# Designing a nanobody against an HNH endonuclease

The target is an HNH endonuclease from Cyanophyceae, possibly a single domain of the full protein. Its binding site is built mainly from loops and a helical stretch near the C-terminus.

Target sequence: MGRHPQVNQRVVLLLKRQKGICPFCRLFFRDRDLLEIDHIIPRSQGGLDEFKNLQLLHRHCHDAKSAKDSR

Starting nanobody, 118 residues: QVQLQESGGGLVQPGGSLRLSCAASGSTSNIVVMGWYRQVPGKERELVATITSLGYAMFADSARGRFTISRGNAKNTVYLQMNNLKPEDTAVYYCWSNSLYRPEPLTWGQGTQVTVSS

Backbone model:
């Protein structure tokens, strides 16, 4: 499994900014957790692709948020 | 605005069980995650359990294996089933929720006291 270096850099920065915590479930990210980079304001709603509009979520939290975004 | 109302706390002997309930009302359609924190006097609140609007449950280490979290049929109520209770589980338990547009600050209930006699 290859990883894009820029994606890894954003994950590291988001982990630092979030103090290792998912903002939705409030649990720490663990080594084997599935993670997603998420736009706080979706791009379809005018959100920009910039670090201030990014957050790191557990996949299960991302799935729940995305289900409500698509409404 | 979302309002949260906890119930089901009380006094129980070690090894016993309690079921806490949290009913959400108001603008609940944007709730993404609900869960429970607890607070021992003199300490900061600590996370216990969470459940997403799609039903995915996660737990803090202290709760794994003894507690379960579920959603009610109406999906605006969550339950925390606490089994094999220990004196260290004594705390005020707070329900909390977040929202699609603003996951912080969390919305908090008023709290319900759980006391496990030693």

Every structure and change in binding described here is a computer prediction rather than an experimental observation. Numbering runs sequentially along each chain, without an antibody scheme. Each candidate modifies the current lead, the best design so far, and is compared with it. All substitutions are in the binder.

## CDR3 and the target's loops

Problem: What does Y101R do in CDR3?

Solution: The candidate is superior by the score and becomes the current lead. Tyrosine has no lasting contact, whereas arginine hydrogen-bonds to the target's I40 backbone and Q45 and forms a salt bridge with its D69. These gains apparently outweigh the like charge of target K65 nearby.

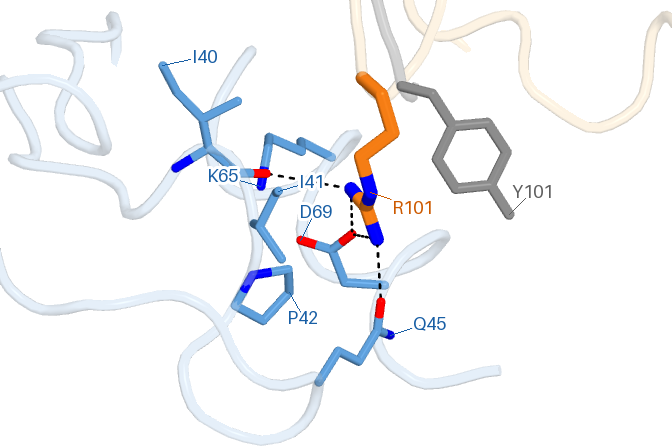
Y101R beside target I40, Q45, K65 and D69, with the old side chain gray, the new one orange and target residues blue. Throughout, dashed lines are the polar contacts of just the one model drawn; a bond that most other predictions lack is treated as absent in the text.

Problem: How does E104G, further along CDR3, compare?

Solution: It is predicted to be strongly deleterious. Glutamate lies against target R26 and pairs with its charge, which glycine cannot do. Binder R101 also loses both hydrogen bonds, and binder T52 leaves target A64, suggesting that a more flexible loop unsettles the wider interface.

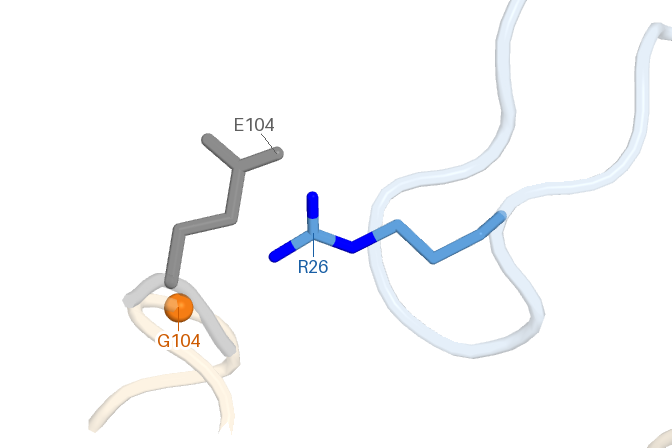
E104G with target R26.

Problem: What follows from S99N+R101L in the same loop?

Solution: This pair is inferior by the score. Position 99 only grazes target F24 with either residue. Leucine at 101 merely brushes target I40 and lacks arginine's polar bonds. That loss is the likelier cause, though the substitutions are not separated.

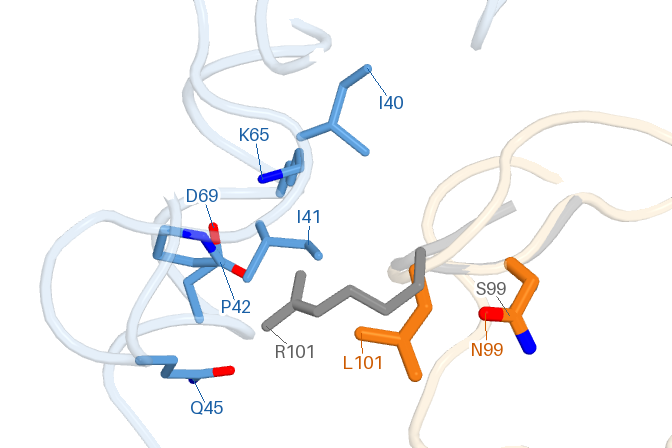
S99N+R101L near target I40, Q45 and D69.

## Around the target's H60 and D69

Problem: What happens with T52Y in CDR2?

Solution: The prediction is strongly deleterious. Threonine nestles against target H60 and A64, while the tyrosine variant cannot be placed reliably on the target. The ring is probably too bulky for this space.

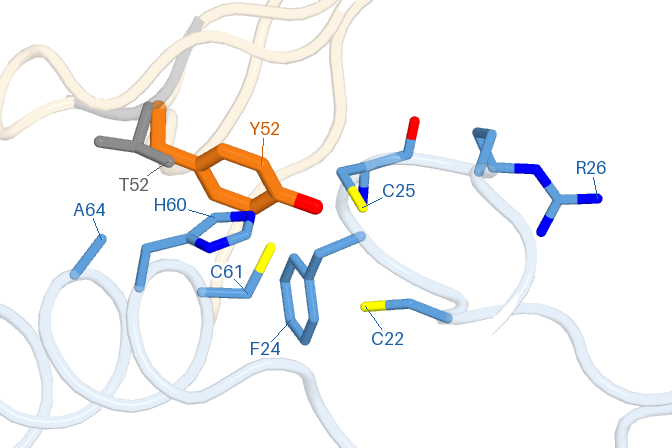
T52Y laid onto the earlier design's pose, near target C25, H60 and A64.

Problem: How does R101K fare in CDR3?

Solution: By the score, it is far inferior. Lysine keeps the charge but only skims target I40, without the hydrogen bonds or salt bridge. Binder L100 gains contact with target D69, while binder E104 stops packing on target R26. Arginine's broad guanidinium group, able to donate several hydrogen bonds, seems to matter beyond its charge.

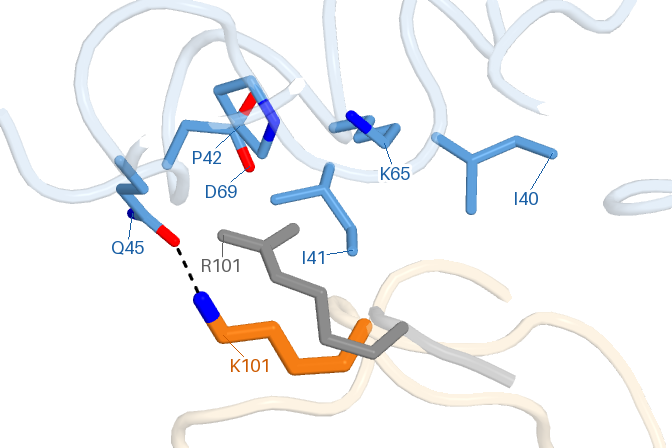
R101K near target I40, Q45 and D69.

Problem: What is the effect of Y56S in CDR2?

Solution: It is predicted to be about neutral, and the current lead stays. Serine touches target H60 just as tyrosine does, so the large ring appears dispensable.

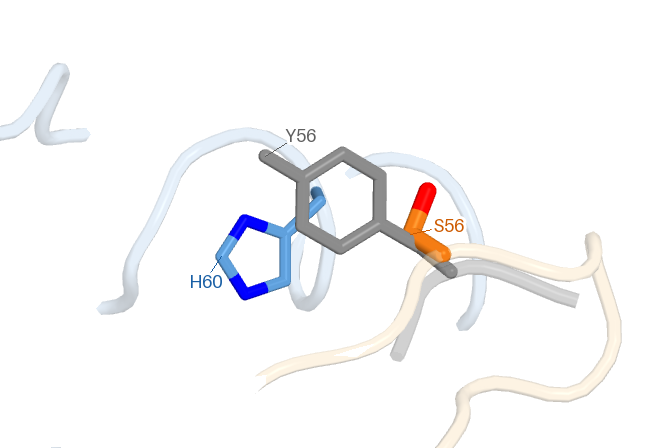
Y56S with target H60.

Problem: Where does R101Y+E104G leave the design?

Solution: It ends up far inferior by the score. Neither new CDR3 residue holds a contact, so the bonds to target I40, Q45, D69 and R26 disappear, and binder T52 leaves target A64. This agrees with the earlier single substitutions at both positions.

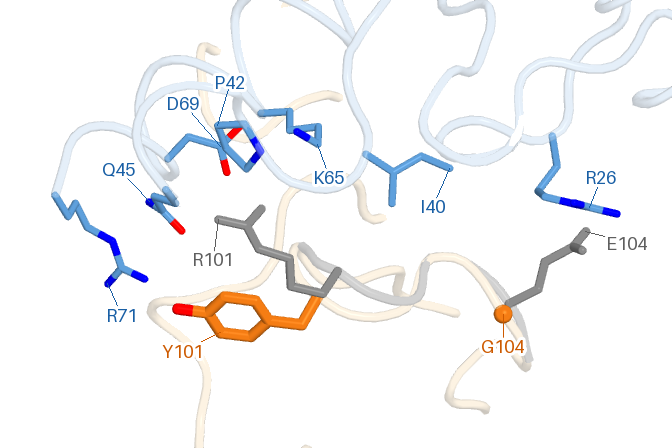
R101Y+E104G near target R26, I40, Q45 and D69.

Problem: What about R101E, which reverses the charge?

Solution: The reversal is predicted to be deleterious. Glutamate keeps none of arginine's contacts and finds no steady pairing with target K65, perhaps because target D69 repels it. Binder T52 again loses target A64. The contacts do not explain why this costs less than lysine.

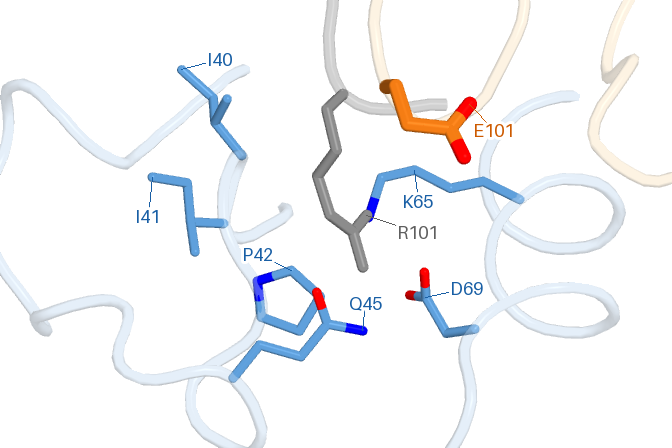
R101E near target I40, Q45, K65 and D69.

## The three CDRs along the target's helical stretch

Problem: How does V32I+L100P, spanning CDR1 and CDR3, perform?

Solution: The score rates it inferior. Isoleucine keeps valine's contacts with target F24, A64 and K65 and adds K68, but proline gives up leucine's packing on target K65 and K68. Binder R101 loses its bond to target I40, and binder T52 leaves target A64. Proline may distort the loop, although neither substitution is tested alone.

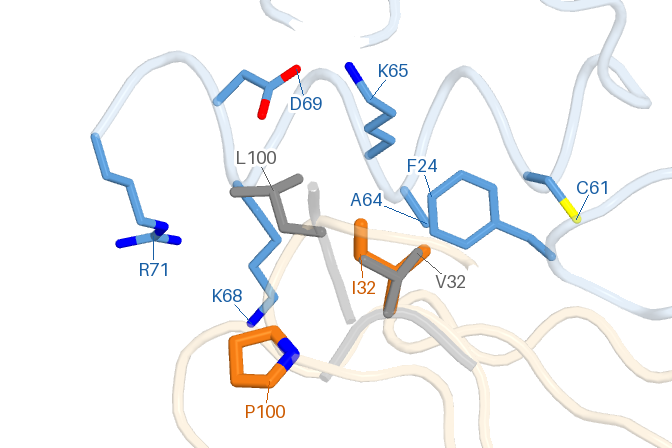
V32I+L100P near target F24, A64, K65 and K68.

Problem: What comes of Y56H+R102N, in CDR2 and CDR3?

Solution: Predicted to be beneficial, this candidate becomes the current lead, carrying both substitutions forward. Histidine rests on target H60 as tyrosine does, and position 102 has no stable contact before or after. The contacts neither explain the gain nor assign it to one substitution.

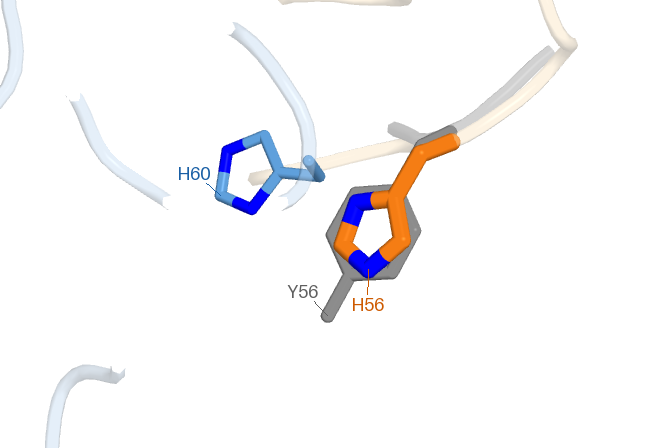
Y56H with target H60.

Problem: What does V32W do in CDR1?

Solution: It is far inferior by the score. Valine fits among target F24, A64 and K65, but tryptophan yields no dependable model of the complex. Since isoleucine still fits here, the much larger indole ring probably overfills the space.

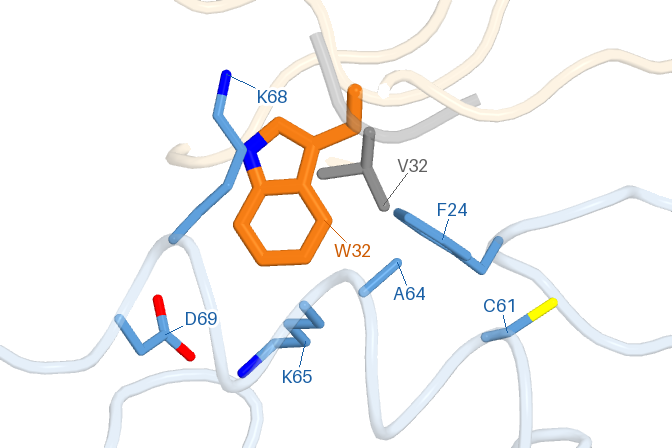
V32W near target F24, A64 and K65.

Problem: How does R101T compare in CDR3?

Solution: A strongly deleterious effect is predicted. Threonine makes no persistent contact. Although it can hydrogen-bond, it is presumably too short to reach arginine's partners, target I40, Q45 and D69.

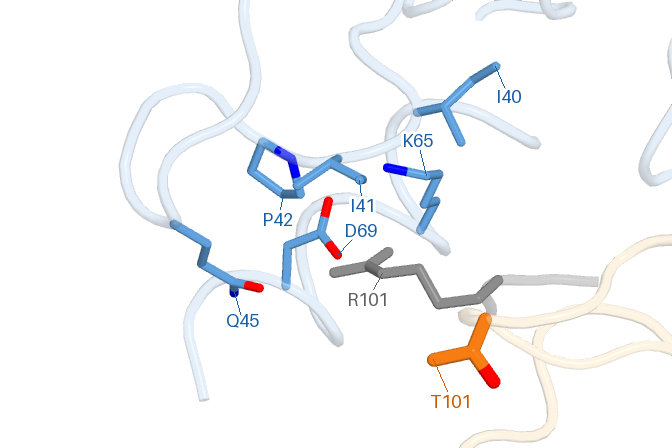
R101T near target I40, Q45 and D69.

Problem: What results from I31V+R101N, in CDR1 and CDR3?

Solution: The pair scores as far inferior. Position 31 hardly meets target K68 either way. Asparagine only grazes target I40, P42, Q45 and D69, without arginine's bonds. The other variants at 101 point to that loss as the cause, but a contribution from I31V cannot be excluded.

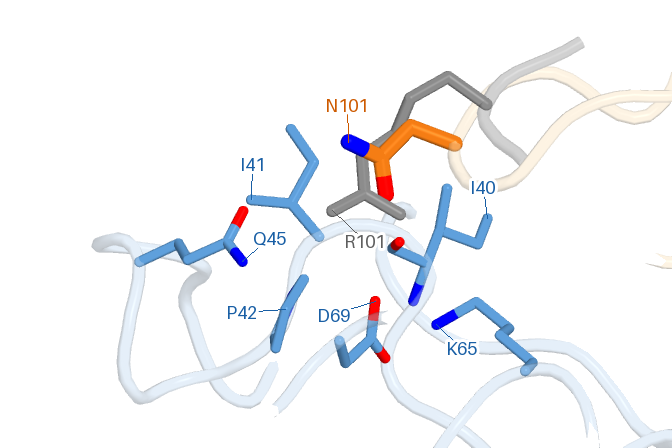
R101N near target I40, P42, Q45 and D69.

## The target's P23–L27 loop and its surroundings

Problem: What is the effect of P105E, late in CDR3?

Solution: It is superior by the score and is kept in the current lead. Neither proline nor glutamate steadily touches the target, yet binder R101 now packs against target I41, and binder E104 against target P23. Removing proline's backbone constraint may let the loop settle closer.

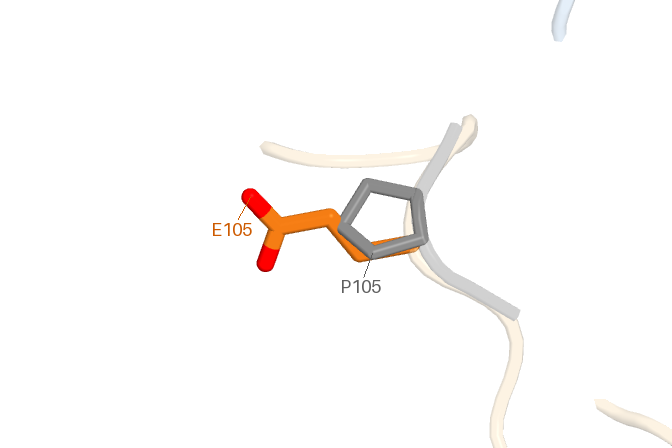
P105E, with no target residue close enough to be drawn.

Problem: And P103K, two positions earlier?

Solution: This one is predicted to be strongly deleterious. Lysine gains a hydrogen bond to target Q55 but abandons proline's packing on target P23 and F24. Binder R101 also loses its I40 bond and I41 contact on the target. This proline probably both covers a nonpolar patch and shapes the loop.

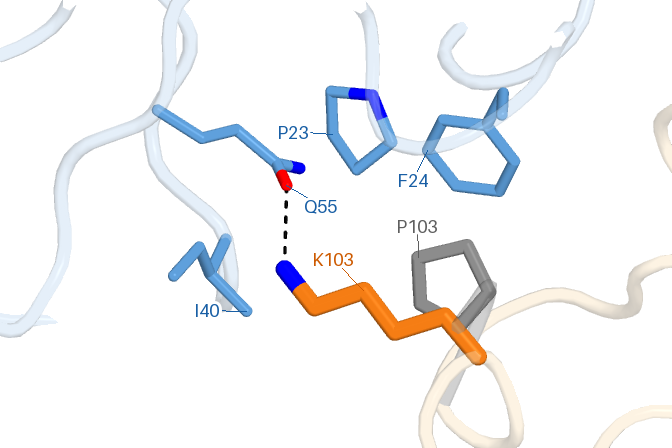
P103K near target P23, F24, I40 and Q55.

Problem: How does T50I fare in CDR2?

Solution: The score marks it as far inferior. Both residues lie against target C25, but hydrogen bonds vanish elsewhere: from binder S29 and N30 to target R71, and from binder R101 to target I40. The larger side chain may nudge the whole nanobody out of register.

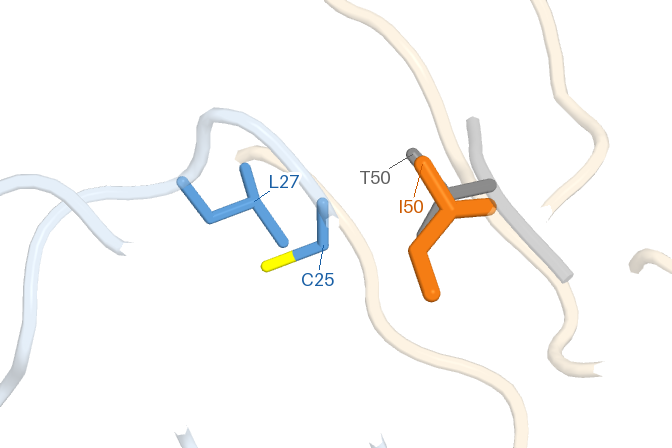
T50I with target C25 and L27.

## The whole interface

The best design carries Y56H+Y101R+R102N+P105E. It is far superior to the start by the score, and its interface is modelled with confidence.

Final sequence: QVQLQESGGGLVQPGGSLRLSCAASGSTSNIVVMGWYRQVPGKERELVATITSLGHAMFADSARGRFTISRGNAKNTVYLQMNNLKPEDTAVYYCWSNSLRNPEELTWGQGTQVTVSS

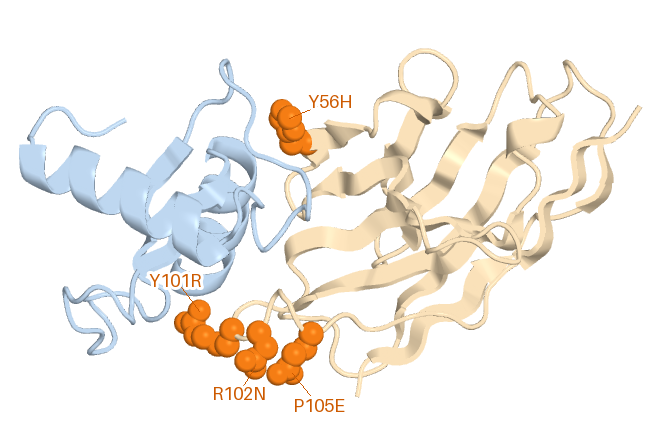
The final complex, with the target pale blue, the binder pale orange and side chains that differ from the start as orange spheres.

The predictions favor arginine at binder position 101, spanning the target's I40 backbone, Q45 and D69. No alternative tried matches it, including lysine. They also favor compact side chains at binder V32, T50 and T52, facing target F24, C25, H60 and A64. Binder P103 suits the target's P23–F24 patch and, less certainly, binder L100 suits its K65 and K68. Glutamate is preferred to glycine at 104, although the final model shows it against target P23 without the earlier R26 salt bridge.

Binder position 56 is more tolerant, with H56 and N102 favored as a pair, and glutamate is preferred to proline at 105 despite making no steady contact. The predictions argue against large rings at 32 and 52, isoleucine at 50, lysine at 103 and glycine at 104, and generally against changes that pull binder R101 from its partners.